Sequence variants of a minibinder against a Methanospirillum MJ1316 domain protein

The target is the MJ1316 RNA cyclic group end recognition domain-containing protein from Methanospirillum.

Target sequence: MRTTHRILLRIWYDPACDFSKVVIGYLNRGASGNCSTIHGSEVTRLENRYIVINHHFAYEEEVYIPYHRIWWITYDSRMIWSRTHR

Starting binder sequence: SAELRRKLDIADDMLYLMQERILARYRNEVVRLSEREARRLLRRAFERDFEALKRIVRRLLGEDAVRELEFIRDMAFDDLIENMRNVREDHAQ

In silico complex, binder last:
């Protein structure tokens, strides 16, 4: 299991955590700085290979973002993981 | 367009599966070797398989999908290396 998947699952199932406080940056060619964000309130489920989000502006179309595209994760505005983390 | 997005999503998934197959193939070596040696092994395997993947993706999905793969290539390799480190840590416990 990828570290990013494990981190997100921990927050998802921890009753002391609020997944709506999660922000995820992911690599998206053509976006400003080639990075787009997912707010935790947009996430409908965490599957084995990807995050599933529902974009209300796209007629409630589901979008699948593989974990390998994740650049960084914040919780409550604090960086908890980044691809460049050593 | 919706059709282009579908092709890019398929290519992305194929790359994800390629990474999983590489790690599965070399699982014994990545725990036996030093981290530096394991990284070199996985880099050679990734470079070989990525070129093969591009040929398949170009044929089936077109040049835009290949350009997307080339765009995410380095991040996908870094992701493979993080997964290798997780396998090594799990083995050591």
């Amino acid at each position: 299991m990828r570290t990013t998947h494990r981190i997100l699952l921990r927050i998802w199932y921890d009753p002391a955590c609020d997944f709506s406080k999660v922000v995820i940056g992911y690599l998206n060619r053509g976006a400003s700085g080639n990075c787009s964000t997912i707010h935790g309130s947009e996430v409908t489920r965490l599957e084995n290979r990807y995050i599933v989000i529902n974009h209300h502006f796209a007629y409630e179309e589901e979008v699948y973002i593989p974990y390998h595209r994740i650049w960084w994760i914040t919780y409550d505005s604090r960086m908890i993981w980044s691809r460049t983390h050593r | 367009s919706a059709e282009l997005r579908r092709k890019l999503d398929i290519a992305d998934d194929m790359l994800y599966l390629m990474q999983e197959r590489i790690l599965a193939r070399y699982r014994n070596e990545v725990v036996r070797l030093s981290e530096r040696e394991a990284r070199r092994l996985l880099r050679r395997a990734f470079e070989r398989d990525f070129e093969a993947l591009k040929r398949i993706v170009r044929r089936l999905l077109g040049e835009d999908a290949v350009r997307e793969l080339e765009f995410i290539r380095d991040m996908a390799f870094d992701d493979l290396i993080e997964n290798m480190r997780n396998v090594r840590e799990d083995h050591a416990q």

All structures and effects on binding described here are computed, and none is measured.

Variant 1. Changing binder aspartate 78 to glutamate and asparagine 83 to aspartate, both in helix 3, is predicted to diminish binding. Asp78 rests against target Arg83, whereas Glu78 only grazes target His85 and Arg86. The new Asp83 forms a salt bridge with target Arg2, but binder Tyr16 and Glu20 lose their polar bonds to that arginine, so the added acid may simply compete with existing partners. The starting design remains the running best.

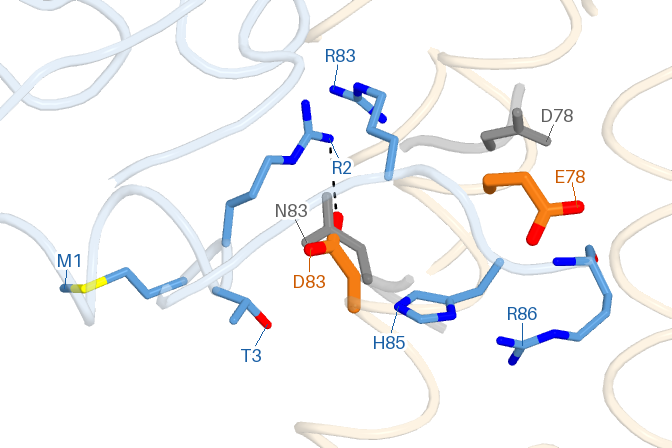
Aspartate 78 to glutamate and asparagine 83 to aspartate, with old side chains gray, new ones orange and target residues, including Arg2 and Arg83, blue. Only one of the repeated predictions is pictured each time, with dashes for its possible hydrogen bonds; the text counts only contacts that most of the models share.

Variant 2. With arginine 67 to glutamate and aspartate 79 to tryptophan, the binder is predicted to bind more weakly. Glu67 gains a salt bridge with target Arg29. Trp79 lies against target Thr4, Tyr67 and His68, but gives up the aspartate's salt bridges with target Arg2 and Arg83. Those charge pairs probably matter more than the contacts that replace them.

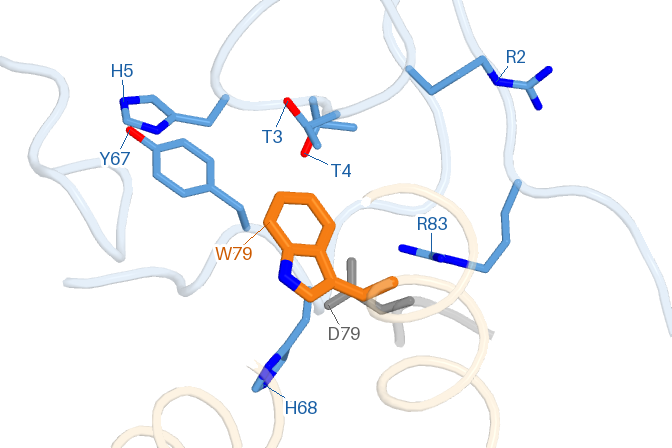
Aspartate 79 to tryptophan, with target Arg2, Thr4, Tyr67, His68 and Arg83.

Variant 3. Arginine 5 to asparagine and glutamate 20 to tryptophan, both in helix 1, make the design far less likely to bind, by the model. In the running best, Arg5 has no consistent partner, while Glu20 pairs with target Arg2. Trading that acid for a bulky ring is a plausible cause, although the variant cannot be placed reliably on the target.

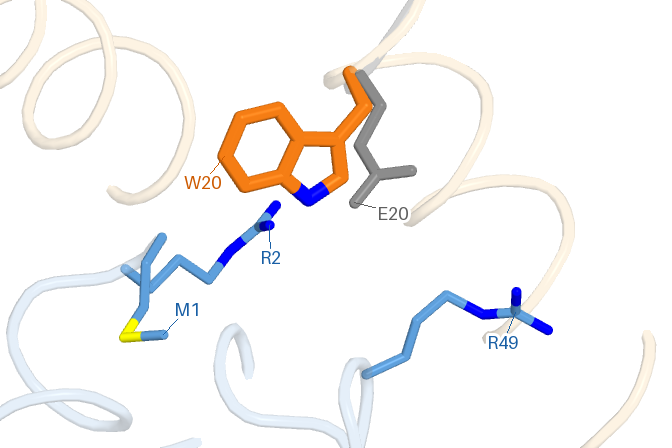
Glutamate 20 to tryptophan, overlaid on the earlier design's pose, with target Met1, Arg2 and Arg49.

Variant 4. The combination of methionine 75 to serine and aspartate 79 to leucine is predicted to be severely damaging. Met75 sits among target Leu27, His68, Arg69, Trp71 and Arg83, and Asp79 bridges two target arginines. No dependable complex emerges, but serine is presumably too small and polar for the first site, and leucine cannot supply the charge at the second.

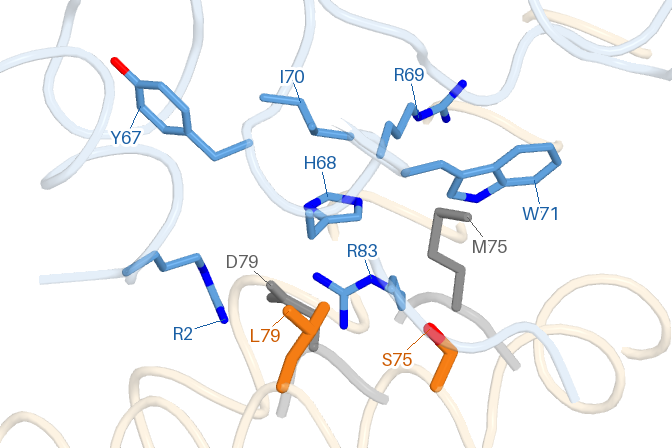
Methionine 75 to serine and aspartate 79 to leucine, with target Arg2, His68, Trp71 and Arg83.

Variant 5. A binder carrying aspartate 12 to leucine, phenylalanine 71 to serine and glutamate 82 to glutamine is predicted to bind much worse. Before the edits, Asp12 pairs with target Arg69, Glu82 pairs with target Arg83, and Phe71 covers target Leu27, Asn28, Arg29 and Asn34. Two charges and an aromatic surface disappear together and the new binding mode is uncertain, so the loss cannot be assigned to one edit.

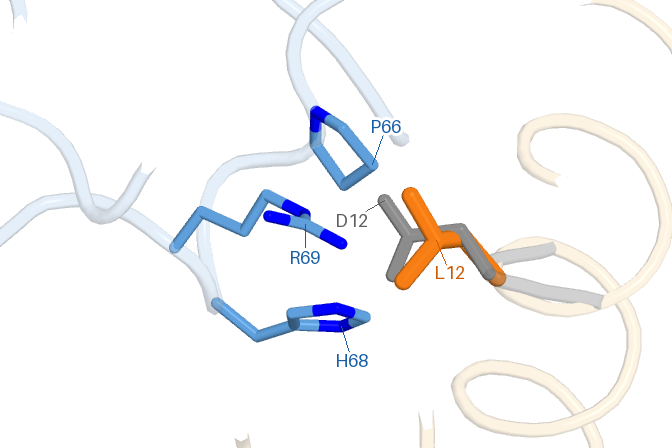
Aspartate 12 to leucine, overlaid on the earlier design's pose, with target Pro66, His68 and Arg69.

Variant 6. Aspartate 78 to proline with asparagine 83 to serine leaves predicted binding about the same. Pro78 loses contact with target Arg83, and Ser83 only brushes target Met1 and Arg2. The binder shifts, bringing its Arg5 and Leu8 against target Arg29 while its Asp12 loses bonds to target His68 and Arg69. These changes may offset one another, and the edits are not kept.

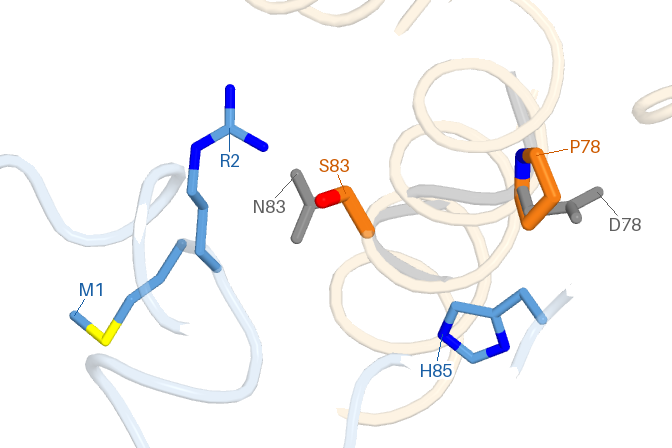
Aspartate 78 to proline and asparagine 83 to serine, with the old binder overlaid on the new pose beside target Met1, Arg2 and His85.

Variant 7. Changing tyrosine 16 to glutamine and arginine 67 to lysine is predicted to diminish binding sharply. Tyr16 hydrogen-bonds to target Arg2 and also lies against target Arg49 and His68, whereas Arg67 hardly reaches target Arg29. The edit at position 16 thus puts more contacts at risk, but without a trustworthy structure the cause stays unresolved.

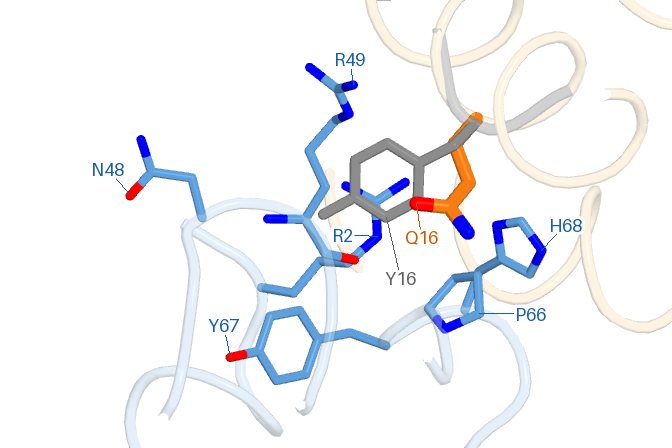
Tyrosine 16 to glutamine, overlaid on the earlier design's pose, with target Arg2, Arg49 and His68.

Variant 8. Glutamate 68 to aspartate together with methionine 75 to tryptophan is predicted to be damaging. The shorter Asp68 keeps both salt bridges, to target Arg29 and Arg69. Trp75 retains most of the methionine's neighbors and adds a hydrogen bond to the backbone of target His68. The contacts do not explain the decline, though a rigid indole may fit less comfortably than flexible methionine.

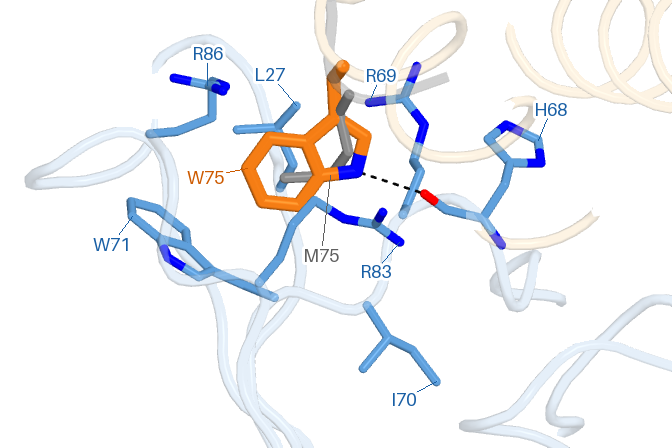
Methionine 75 to tryptophan, with target Leu27, His68, Arg69, Trp71 and Arg83.

Variant 9. With arginine 67 to aspartate, methionine 75 to tryptophan and aspartate 79 to tryptophan, the design is less likely to bind, by the model. The Asp67 backbone hydrogen-bonds to target Arg29, and both tryptophans make packing contacts. However, position 79 loses its salt bridges to target Arg2 and Arg83, and binder Glu82 also loses its bridge to the latter. Added aromatic surface again seems a poor substitute for complementary charge.

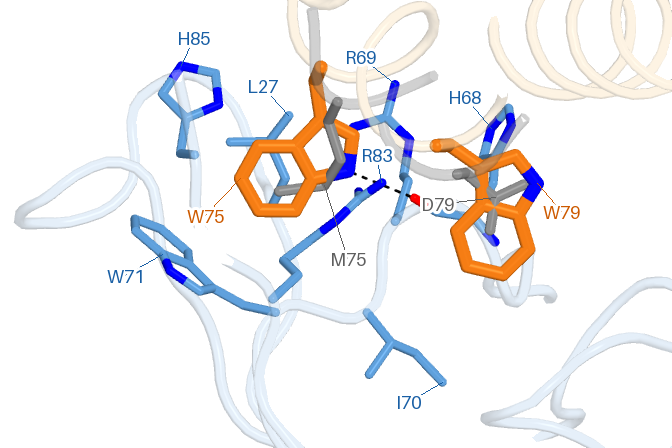
Methionine 75 to tryptophan and aspartate 79 to tryptophan, with target Leu27, His68, Trp71 and Arg83.

Variant 10. Methionine 75 to isoleucine and glutamate 82 to alanine yield a binder predicted to bind far more weakly. Alanine cannot reproduce the hydrogen bonds from Glu82 to target Thr3 and Trp81, or its salt bridge with target Arg83. Isoleucine is hydrophobic but shorter than methionine and branched, so it may not reach target Trp71 as well. Both explanations are tentative, because the model finds no convincing arrangement.

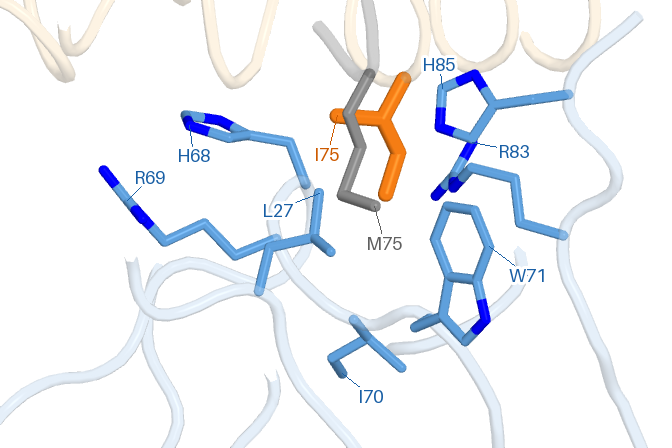
Methionine 75 to isoleucine, with target Leu27, His68, Arg69, Trp71 and Arg83.

Variant 11. Changing leucine 8 to isoleucine and aspartate 9 to glutamine is predicted to boost binding. Neither original helix 1 residue holds a lasting contact. Gln9 now lies against target Tyr64, Ile8 skims target Arg69, and binder Asp12 and Glu68 gain packing against target His68 and Arg69, respectively. The pair appears to extend the interface without sacrificing existing contacts, and this variant becomes the running best.

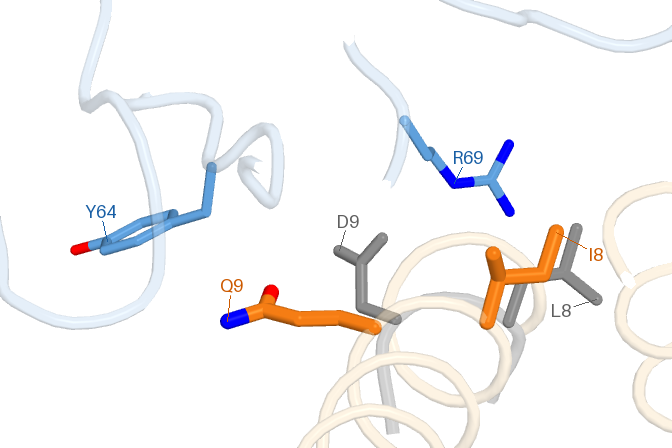
Leucine 8 to isoleucine and aspartate 9 to glutamine, with target Tyr64 and Arg69.

Variant 12. Aspartate 12 to tyrosine with phenylalanine 71 to leucine is predicted to be highly damaging. Tyrosine lacks the compact carboxylate through which Asp12 engages target His68 and Arg69, and leucine lacks the flat ring that Phe71 lays against target Leu27 and the adjoining loop. Either loss could be responsible, and the new contacts cannot be determined.

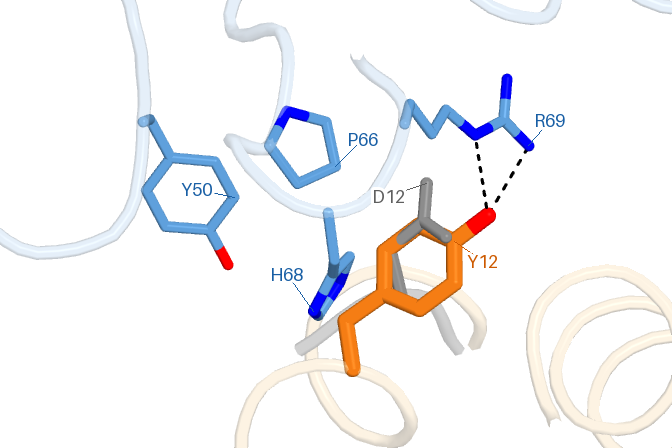
Aspartate 12 to tyrosine, with target Tyr50, Pro66, His68 and Arg69.

Variant 13. After phenylalanine 71 to threonine, glutamate 82 to histidine and asparagine 86 to leucine, the design is much less likely to bind, by the model. The edits remove the ring beside target Leu27, the acid paired with target Arg83 and the amide bonded to target Thr3. Weakening three points along helix 3 may be why no well-defined complex is predicted.

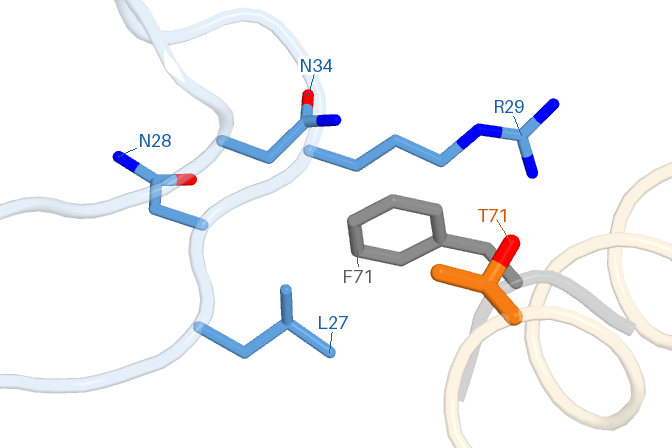
Phenylalanine 71 to threonine, with target Leu27, Asn28, Arg29 and Asn34.

Variant 14. Arginine 5 to lysine with arginine 39 to glutamate is predicted to be tolerated, with essentially no change in binding. Lys5 loses the salt bridge that Arg5 makes with target Glu61 in the running best. In helix 2, Glu39 removes a positive charge near target Arg86 but gains no stable partner. Lost attraction and relieved repulsion may cancel, and neither edit is carried forward.

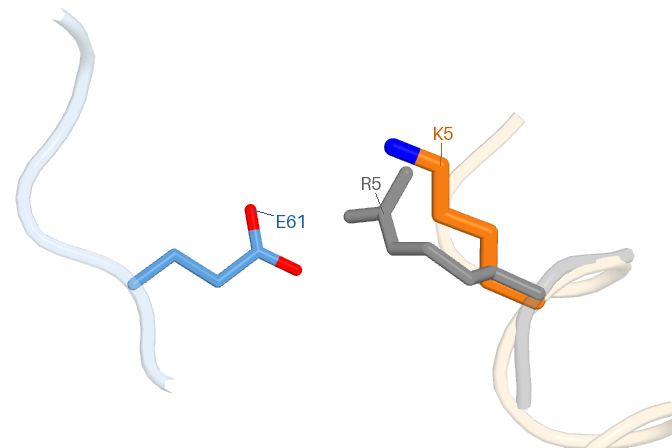
Arginine 5 to lysine, with target Glu61.

Variant 15. The binder with leucine 15 to serine, tyrosine 16 to tryptophan and asparagine 86 to glutamine is predicted to bind far worse. Trp16 touches target Arg49 but loses the tyrosine's contacts with target Arg2 and His68, while Ser15 and Gln86 hold no consistent contacts. Binder Asp12 also loses its hydrogen bond to target His68, and binder Glu82 its salt bridge to target Arg83, suggesting a disturbance across both helices.

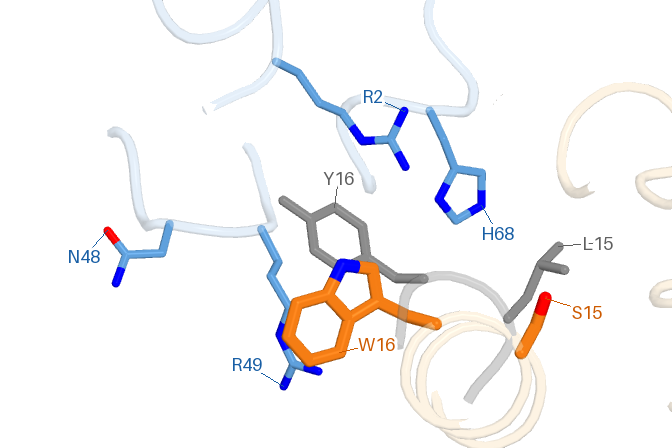
Leucine 15 to serine and tyrosine 16 to tryptophan, with target Arg2, Asn48, Arg49 and His68.

Variant 16. Aspartate 13 to leucine, leucine 17 to isoleucine and isoleucine 72 to valine are together predicted to be advantageous. Leu13 exchanges a salt bridge with target Arg49 for packing against that residue and target Tyr50, and Ile17 settles against the same arginine. The smaller Val72 touches target Leu27, His68 and Arg69 only lightly, while binder Leu15 and Gln19 gain contacts with target His68. A closer fit along helix 1 may outweigh the lost charge pair. All three edits enter the running best.

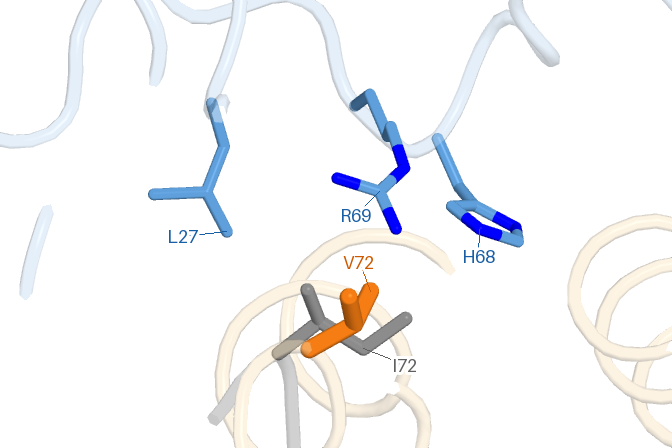
Isoleucine 72 to valine, with target Leu27, His68 and Arg69.

Variant 17. Changing valine 72 to threonine and asparagine 83 to tryptophan is predicted to diminish binding greatly. Thr72 rests against target Leu27 and Trp83 against target Arg2, where their predecessors make only glancing contact. Yet binder Gln9 and Asp12 lose hydrogen bonds to the target Tyr64 backbone and target His68, respectively, even as others form elsewhere. A hydroxyl beside leucine, or the bulk of tryptophan, may unsettle the fit, but the contacts do not account for so large a decline.

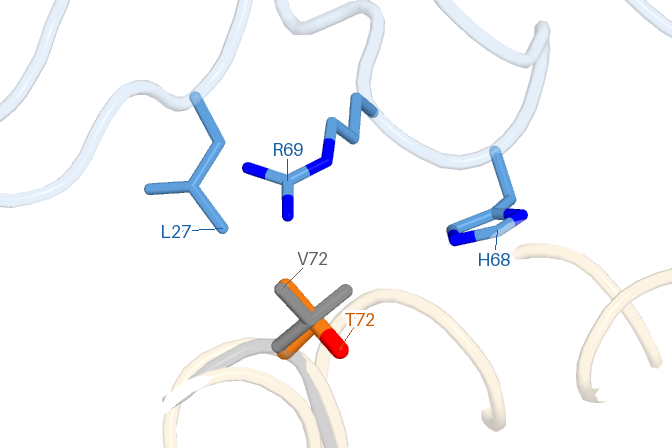
Valine 72 to threonine, with target Leu27, His68 and Arg69.

Variant 18. With tyrosine 16 to serine and aspartate 79 to glutamate, the design is predicted to bind more tightly. Ser16 hydrogen-bonds to target His68 and, through its backbone, to target Arg2. The longer Glu79 keeps the salt bridge with target Arg2, loses the one with target Arg83, and reaches target Tyr67 and the His68 backbone. Binder Gln19 and Glu20 also gain bonds to target Arg2. This richer polar network may explain the gain, though neither edit is tested alone. Both join the running best.

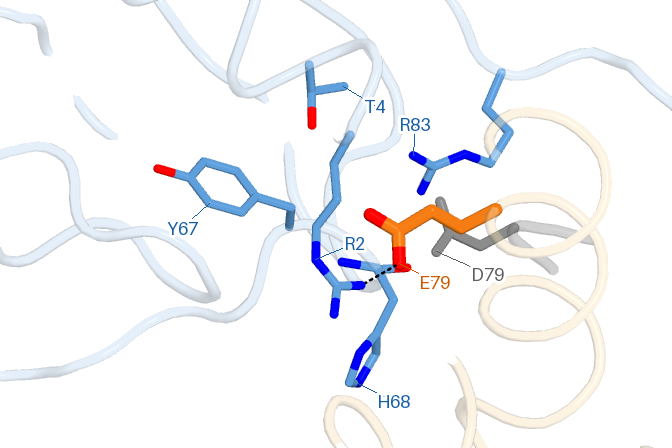
Aspartate 79 to glutamate, with target Arg2, Thr4, Tyr67, His68 and Arg83.

Variant 19. Glutamine 19 to tryptophan and methionine 75 to tryptophan give a design predicted to bind worse. Trp19 replaces a hydrogen bond to target Arg2 with packing, and Trp75 adds contacts with target Arg69, Ile70 and Arg86. Meanwhile, binder Ser16, Phe71 and Glu82 lose contacts with target Arg2, Asn28 and Trp81, respectively. The large rings seem to gain surface at their neighbors' expense, and the edits are not kept.

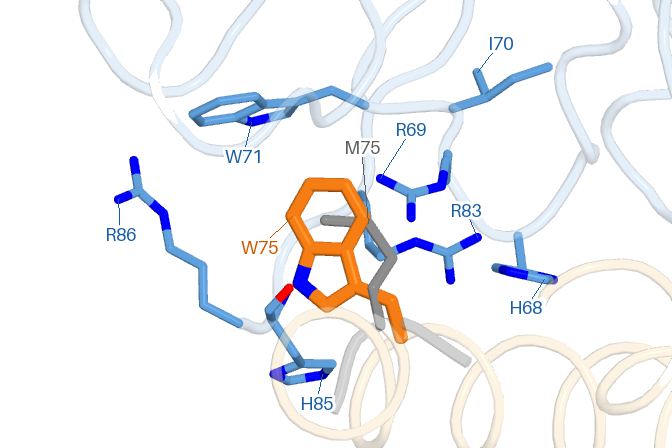
Methionine 75 to tryptophan, with target Arg69, Ile70, Trp71, Arg83 and Arg86.

The best design overall is variant 18, which is predicted to bind far more tightly than the starting binder. Its accumulated edits give it Ile8, Gln9, Leu13, Ser16, Ile17, Val72 and Glu79.

Final binder sequence: SAELRRKIQIADLMLSIMQERILARYRNEVVRLSEREARRLLRRAFERDFEALKRIVRRLLGEDAVRELEFVRDMAFDELIENMRNVREDHAQ

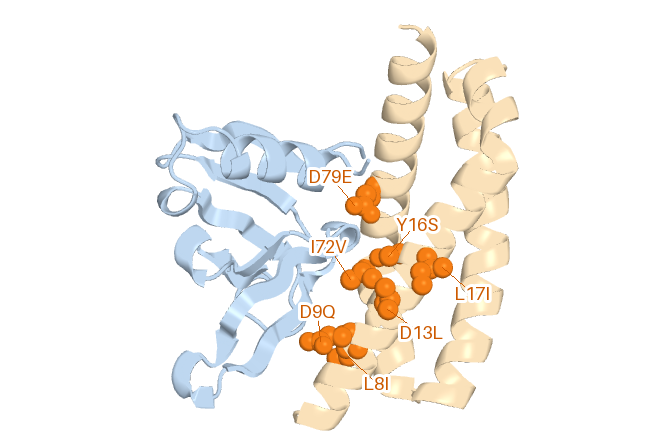
The final complex, with the target pale blue, the binder pale orange and side chains that differ from the start shown as orange spheres.

The predictions favor a binder whose helices 1 and 3 meet this arginine-rich surface with well-placed acids. Binder Asp12 pairs with target Arg69, Glu20 with target Arg2 and Arg49, Glu68 with target Arg29 and Arg69, Glu79 with target Arg2, and Glu82 with target Arg83. Beside these, binder Phe71, Val72 and Met75 present an aromatic ring, a small aliphatic group and a flexible hydrophobic chain to the patch around target Leu27 and Trp71. On helix 1, the favored combinations place glutamine at position 9 against target Tyr64, aliphatic residues at 13 and 17 near target Arg49, and hydrogen-bonding residues at 16 and 19. Position 16 appears selective: serine is favored alongside Glu79, whereas variants containing glutamine or tryptophan there fare poorly.

The predictions disfavor removing the acids at binder positions 12, 20, 79 and 82, replacing Phe71 or Met75, and introducing tryptophan into the interface. Because every variant combines edits, these preferences are inferred from groups of changes. An extra salt bridge or a larger contact surface does not by itself improve predicted binding, particularly when it disturbs the polar network around target Arg2 and His68.